# Exploring an antibody interface on a HicA toxin

The surface this antibody Fv covered was part helix, part strand. The helices presented arginines in one area, acidic side chains in another and a hydrophobic patch between them, while the strands offered exposed backbone for hydrogen bonding. That surface belonged to a bacterial HicA family toxin from a type II toxin-antitoxin system.

Every structure and outcome here was computed, with no binder made or measured.

Target sequence: MGKVERHELWMRLANRPNSVRLEELDQLLRLFGWELHNVRGSHHHYRRGAARLSIPLHRPTLKAVYVRRALAVMQEQIDDA

Starting design: VH: QVQLQESGPGLVAPSQSLSITCTVSGFSLSNRVMNWVRQPPGKGLEWLGMIDFKGDTDYNSALKSRLSISKDNSKSQVFLKMNSLHTDDTARYYCARTRYEALEYWGQGTTLTVSS VL: DIVLTQSPASLSASVGETVTITCRASGNVFGYLAWYQQKQGKSPQLLVYYADNLADGVPSRFSGSGSGTQYSLKINSLQPDDFGSYYCQHYFEPEYTFGGGTKLEIK

Predicted starting complex, target first:
Amino acid sequence: MGKVERHELWMRLANRPNSVRLEELDQLLRLFGWELHNVRGSHHHYRRGAARLSIPLHRPTLKAVYVRRALAVMQEQIDDA
Amino acid sequence: QVQLQESGPGLVAPSQSLSITCTVSGFSLSNRVMNWVRQPPGKGLEWLGMIDFKGDTDYNSALKSRLSISKDNSKSQVFLKMNSLHTDDTARYYCARTRYEALEYWGQGTTLTVSS
Amino acid sequence: DIVLTQSPASLSASVGETVTITCRASGNVFGYLAWYQQKQGKSPQLLVYYADNLADGVPSRFSGSGSGTQYSLKINSLQPDDFGSYYCQHYFEPEYTFGGGTKLEIK
Repeated sequence: MGKVERHELWMRLANRPNSVRLEELDQLLRLFGWELHNVRGSHHHYRRGAARLSIPLHRPTLKAVYVRRALAVMQEQIDDA
Repeated sequence: QVQLQESGPGLVAPSQSLSITCTVSGFSLSNRVMNWVRQPPGKGLEWLGMIDFKGDTDYNSALKSRLSISKDNSKSQVFLKMNSLHTDDTARYYCARTRYEALEYWGQGTTLTVSS
Repeated sequence: DIVLTQSPASLSASVGETVTITCRASGNVFGYLAWYQQKQGKSPQLLVYYADNLADGVPSRFSGSGSGTQYSLKINSLQPDDFGSYYCQHYFEPEYTFGGGTKLEIK
């Protein structure tokens, strides 16, 4: 899994934030070094060092606002690298 | 370095509209989430809304019908527009940039007075 | 809609003292809580994010703690420059709300 692959997936999800499944976002988060820390209710809590994200599960797809939050935080990782 | 500078009209009559501009430097606006926060004189902070890297917005629900946040990435500017001003909208208005979802960088703010 | 209640609303303390300010949330915010300092006539400045992580350049005498609905900011060995107002803010889910603030004054 290279930097090109994670960038392509990031772009793909950014183009359709209202049609993203949890499994797709989880895959992208893992490519950016995030780990699922725990699940409380519908909320999937991810960590990467000191950084944290909470993703509420909605079916069949996640609410776009939470997808956009995650994408924005991953964009910060690219800028800081 | 990162800088944020708000500018606005200062004084506006009730029922008029407000436009405040936040000019940024030291980072790309296309890669960051920007927020607006206001503070009435002698009172606490009130979150107004945000605009993400794609230009999608979220707003304070009590004010949503009167607020619009937009940006121009090429000019490094974020805009706050507010319609139907009341004297209660008198406040200092701040733009702020997120990092780790918290508001890490703040402008100096600009004061709006709404007075008949 | 999550409401944050700060206590105390105001506090008098002397240089060198240790103080604690609390922030109670009406619902679980899972550690997505920040603290800001605002000195008289100045913009707010971030002190703590994710409940217990210090922002860059913040002295180690500041510390954040808490989980669930209960959070605290502790300031050890107060300095003259620490007097001002302190705000908590959650960012667990939109809307992002602030606490009412705590004014820290010199005794």

HC and LC mark the binder's heavy and light chains, and numbering is sequential along each chain. A script chose the replacements, and each candidate was built on and compared with the running best.

## LC F30L and LC Y50L

LC F30L with LC Y50L was predicted to diminish binding, and the pair was dropped. In CDR-L2, LC Tyr50 had rested against target Ala51 and Arg52, hydrogen-bonding to the latter's backbone, while LC Phe30 only grazed target His45. A leucine side chain cannot make that bond, a possible explanation, although the candidate could not be reliably placed.

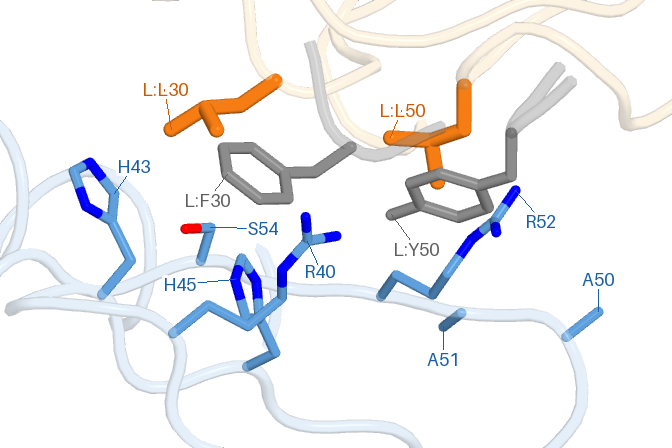
LC Y50L and F30L, with old side chains in gray, new ones in orange, and target residues including His45 and Arg52 in blue. The close-ups each come from a single predicted structure, whose polar contacts are dashed; the text counts only contacts that most of the models share.

## HC T98V, LC Y32F and LC N53V

HC T98V, LC Y32F and LC N53V left computed binding about level and were not kept. Without the hydroxyl, LC Phe32 in CDR-L1 lost a hydrogen bond to the target's Ser54 backbone but still lay along the strand, suggesting the bond was dispensable. The other positions had made only glancing contact.

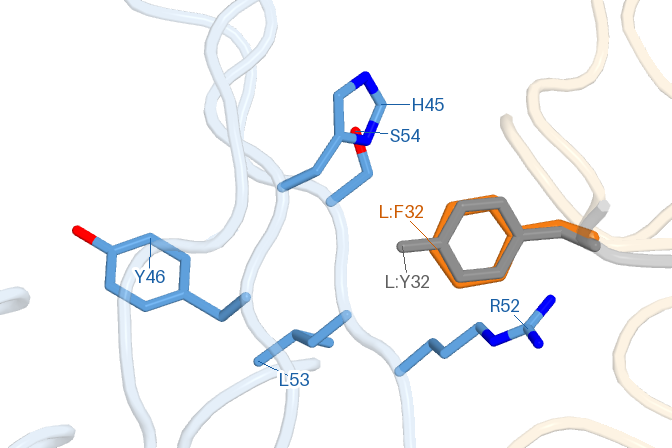
LC Y32F beside target Arg52, Leu53 and Ser54.

## HC F53Y, LC Y50D and LC Y91F

A large predicted loss ruled out HC F53Y, LC Y50D and LC Y91F. HC Phe53 in CDR-H2 had nestled against target Trp10, Leu71 and Ala72, where a hydroxyl might be costly to bury. LC Asp50 also removed a ring from the strand. With no dependable pose, neither explanation could be checked.

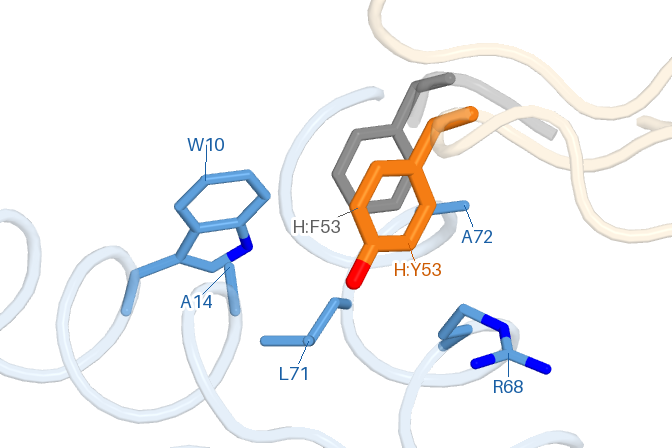
HC F53Y with target Trp10, Leu71 and Ala72.

## HC R32G, HC D58Y and LC Y49F

Computed binding went down sharply with HC R32G, HC D58Y and LC Y49F, so the starting design stayed. The new arrangement was uncertain, but glycine necessarily erased the salt bridges from HC Arg32, in CDR-H1, to target Asp79 and Asp80. That seemed the likeliest cause, since the other positions had hardly engaged the toxin.

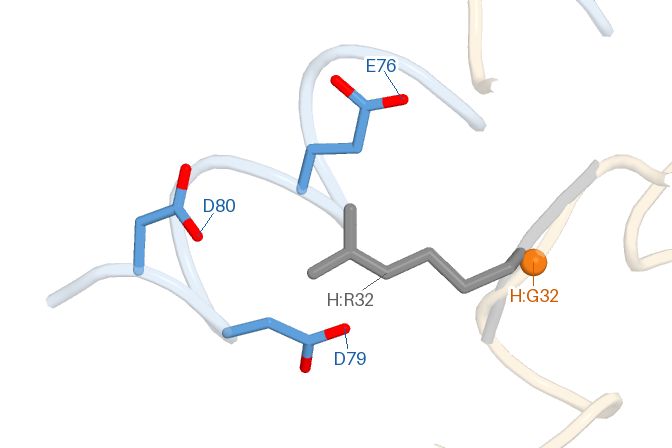
HC R32G laid onto the earlier pose, near target Glu76, Asp79 and Asp80.

## LC F30K and LC Y32V

LC F30K with LC Y32V underperformed badly in silico and was discarded. Valine was probably too short to reach target Leu53 and Ser54 as tyrosine had, and lysine may have been unwelcome near target Arg40. No trustworthy structure emerged to settle it.

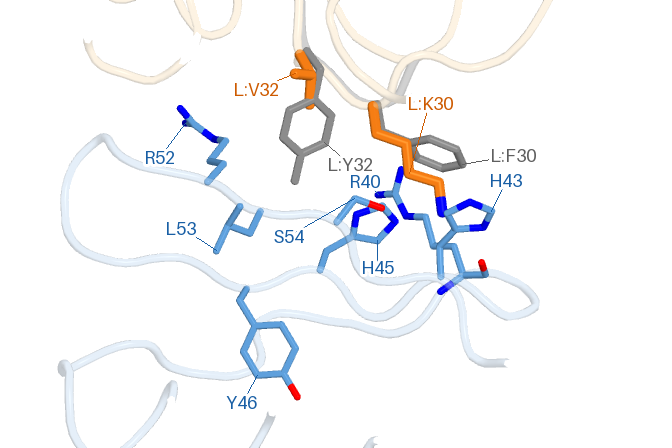
LC Y32V and F30K laid onto the earlier pose, near target Arg40, Leu53 and Ser54.

## HC N31Y and HC T98D

The predicted effect of HC N31Y and HC T98D was negative, and neither was retained. HC Tyr31 extended its contact beyond target Gln75 to His7, Trp10 and Met11, but HC Asp98 put a negative charge beside target Glu76. The binder shifted, losing salt bridges to target Asp80 and Arg68. Repulsion may have outweighed the added packing.

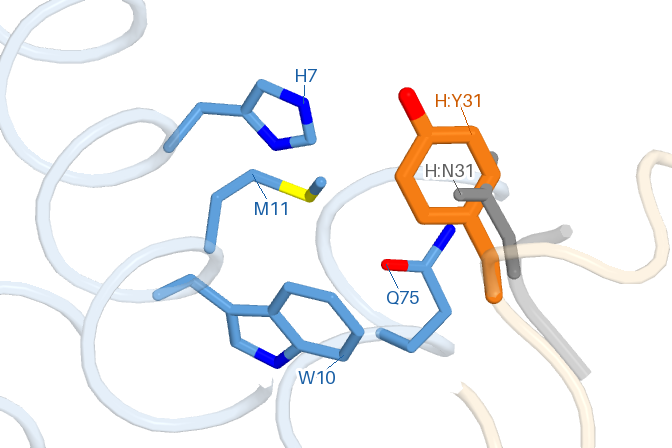
HC N31Y near target His7, Trp10, Met11 and Gln75, with the old binder laid onto the new pose.

## HC R32Q, LC Y50E and LC E93Y

HC R32Q, LC Y50E and LC E93Y were predicted to diminish binding greatly and were set aside. Glutamine lacked the charge that had paired with target Asp79 and Asp80, and glutamate lacked the ring that had covered Ala51 and Arg52. LC Glu93 had leaned on target Tyr66, but the candidate's pose was too uncertain to interpret.

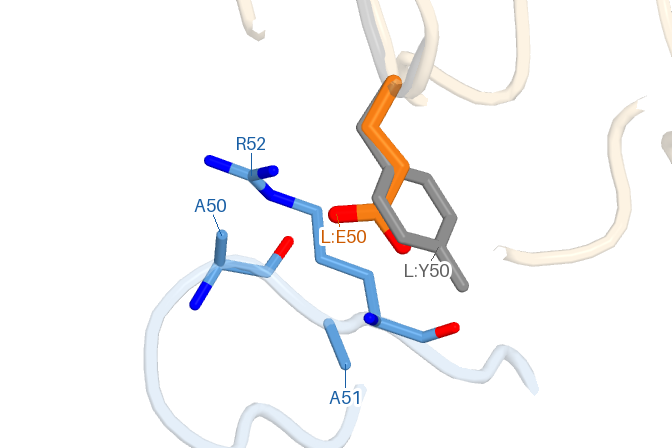
LC Y50E laid onto the earlier pose, beside target Ala50, Ala51 and Arg52.

## HC N31R, HC E101L and LC Y96D

HC N31R, HC E101L and LC Y96D brought a large predicted gain, making this the running best. HC Arg31 kept asparagine's contact with target Gln75 and added a salt bridge to Asp79, although HC Arg32 lost its bridge to Asp80.

In CDR-H3, HC Leu101 traded a salt bridge with target Arg69 for packing against it, while still touching Val73. Arginine's hydrocarbon stem can make a good partner for leucine. LC Asp96 only brushed target Arg69, as tyrosine had, but may have complemented its charge. No single replacement could be credited.

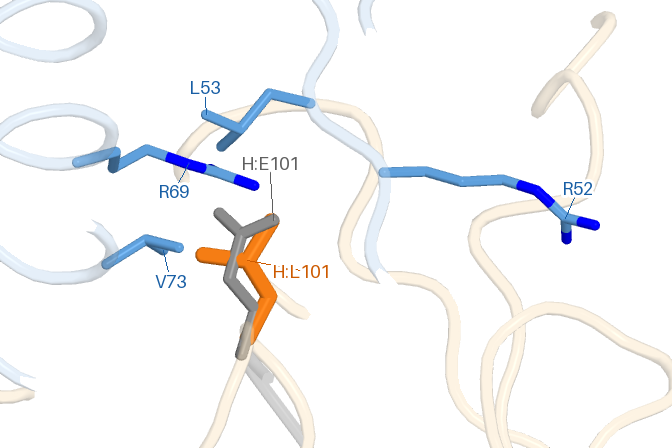
HC E101L among target Leu53, Arg69 and Val73.

## HC D56S and HC Y100G

Computed binding went up with HC D56S and HC Y100G, and both were carried forward. HC Ser56 gave up a salt bridge to target Arg68 but stayed against it. HC Gly100 preserved the hydrogen bond to target Glu76, which came from the binder's backbone and needed no ring. These contacts did not explain the improvement.

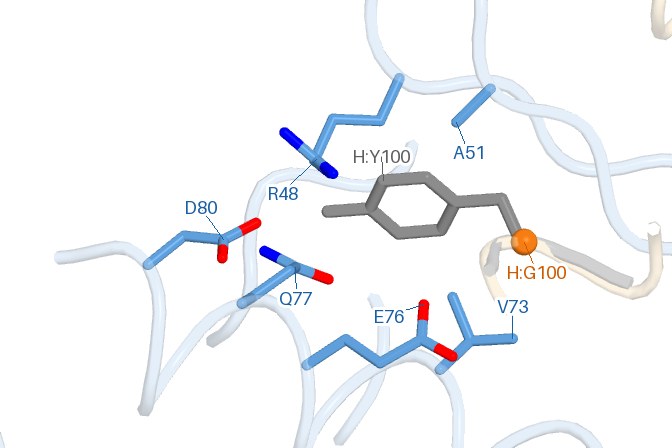
HC Y100G near target Arg48, Val73 and Glu76.

## HC T98N and HC R99K

HC T98N and HC R99K made little predicted difference, so the running best stood. Both new CDR-H3 residues merely skimmed target Glu76, and the salt bridge from HC Arg99 to target Asp80 disappeared. That bridge apparently contributed little, as can happen when water competes for charged groups.

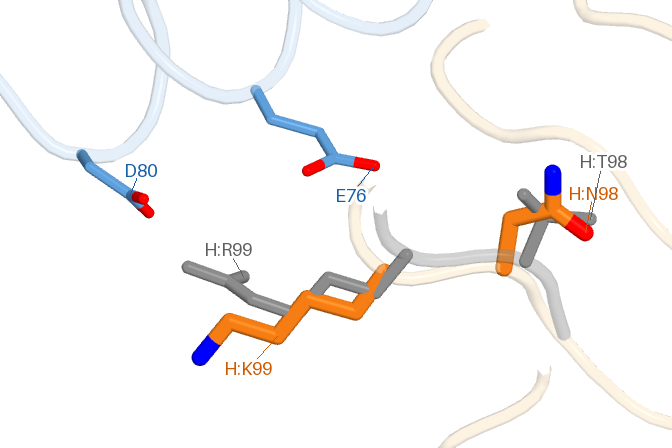
HC R99K and T98N with target Glu76 and Asp80.

## HC D52Y, HC S56D and LC N53H

The candidate with HC D52Y, HC S56D and LC N53H underperformed in silico and went no further. HC Tyr52 lay against target Arg68 and Arg69 but forfeited aspartate's salt bridge to Arg68. Restoring the bridge from HC Asp56 and adding contact between LC His53 and target Ala50 apparently did not compensate.

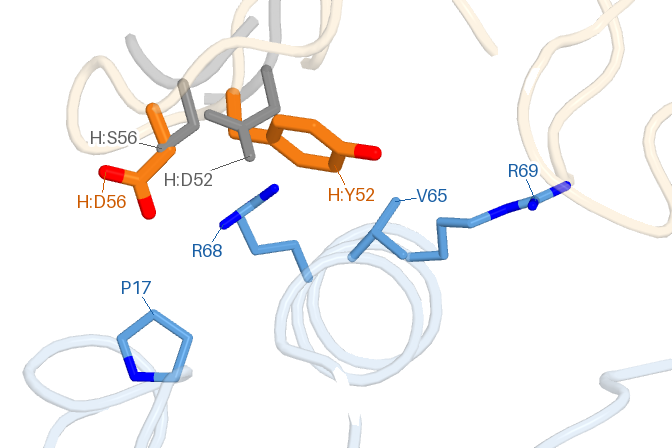
HC D52Y and S56D around target Arg68 and Arg69.

## HC D58E and LC Y32M

HC D58E and LC Y32M were predicted to boost binding and joined the running best. HC Asp58 had by then formed a salt bridge with target Arg68. The longer glutamate settled against Val65 instead, while HC Phe53 and Ser56 gained contacts with Arg68.

LC Met32 still touched target Arg52 but shed tyrosine's other contacts, including hydrogen bonds to His45 and the Leu53 backbone. The benefit may have come from the rearrangement around Arg68 or from methionine's flexibility.

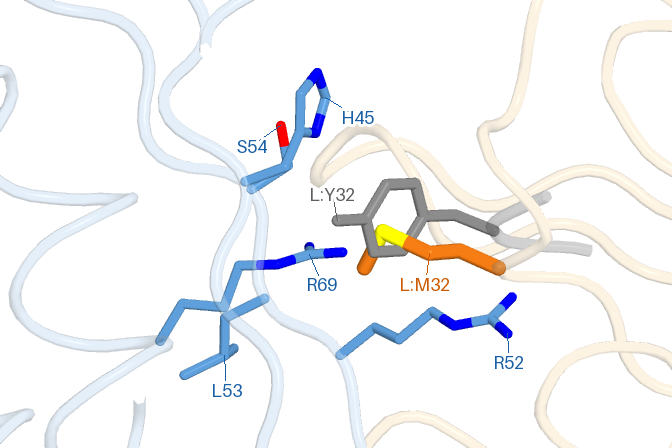
LC Y32M beside target His45, Arg52 and Leu53.

## LC G31R and LC Y91E

LC G31R and LC Y91E produced a predicted loss and were left behind. LC Arg31 found no stable partner where glycine had grazed target Arg52, itself positive. In CDR-L3, LC Glu91 kept the backbone hydrogen bond to target Arg69. The cost may have been indirect, since LC Tyr50 lost its bond to target Arg52 and HC Leu101 left Val73.

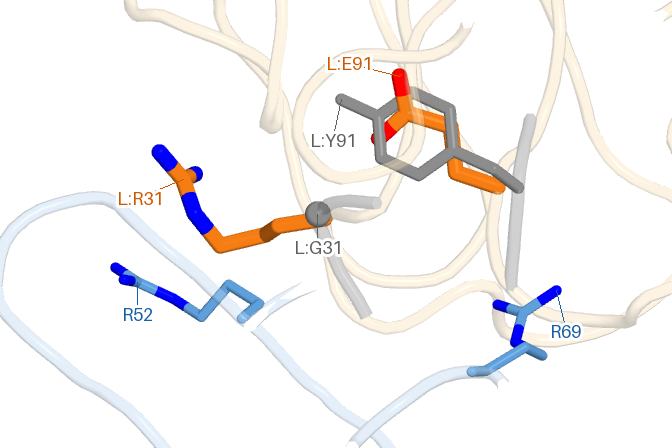
LC Y91E and G31R with target Arg52 and Arg69.

## HC S30G and LC M32W

With HC S30G and LC M32W, computed binding went down, and the running best held. Glycine gave up a faint contact with target Gln75, while tryptophan spread beyond Arg52 onto Leu53 and Ser54. The contacts offered no clear reason for the decline.

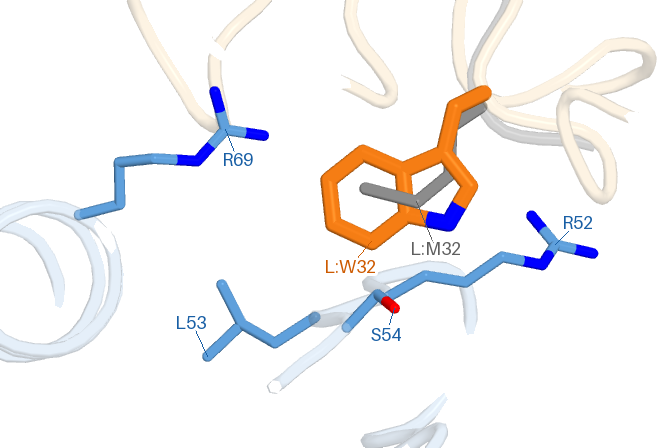
LC M32W along target Arg52, Leu53 and Ser54.

## HC R99H and LC Y91T

The predicted effect of HC R99H and LC Y91T was roughly neutral, and they were not adopted. HC His99 exchanged the salt bridge with target Asp80 for packing against Glu76, again suggesting that bridge was optional. LC Thr91 maintained its backbone bond to target Arg69, although LC Phe92 and Tyr50 lost their hydrogen bonds.

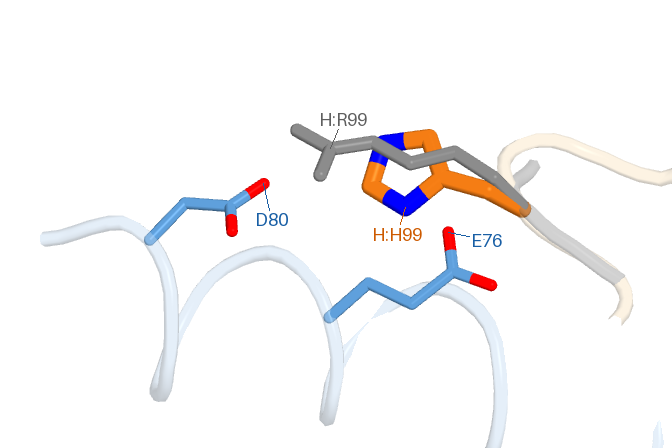
HC R99H near target Glu76 and Asp80.

## The final design

The overall best carried HC N31R, D56S, D58E, Y100G and E101L, plus LC Y32M and Y96D. It far outperformed the starting design in silico, with a confidently modelled interface.

Final design: VH: QVQLQESGPGLVAPSQSLSITCTVSGFSLSRRVMNWVRQPPGKGLEWLGMIDFKGSTEYNSALKSRLSISKDNSKSQVFLKMNSLHTDDTARYYCARTRGLALEYWGQGTTLTVSS VL: DIVLTQSPASLSASVGETVTITCRASGNVFGMLAWYQQKQGKSPQLLVYYADNLADGVPSRFSGSGSGTQYSLKINSLQPDDFGSYYCQHYFEPEDTFGGGTKLEIK

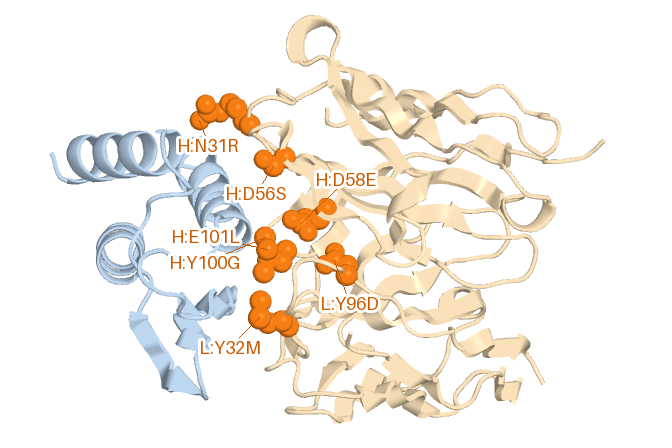
The final complex, with the target in pale blue, the binder in pale orange and side chains that differ from the start as orange spheres.

## What the predictions favored

Replacements always came in groups, so individual preferences remain inferences. On the helices, the predictions favored matching charges: HC Arg31 and Arg32 facing target Asp79, and HC Asp52 facing Arg68, supported by a small polar HC Ser56. They also favored hydrophobic packing, with HC Phe53 on target Trp10, Leu71 and Ala72, and HC Leu101 on Arg69 and Val73.

Along the strand, the preferred design paired aromatic LC Tyr50 with flexible LC Met32 at target Arg52. Backbone hydrogen bonds tied HC Gly100 to target Glu76 and LC residues 91 to 93 to Arg69, while HC position 99 tolerated lysine or histidine.

The predictions argued against removing HC Arg32, HC Asp52 or LC Tyr50, placing an acid at HC position 98 beside target Glu76, and using valine or tryptophan at LC position 32.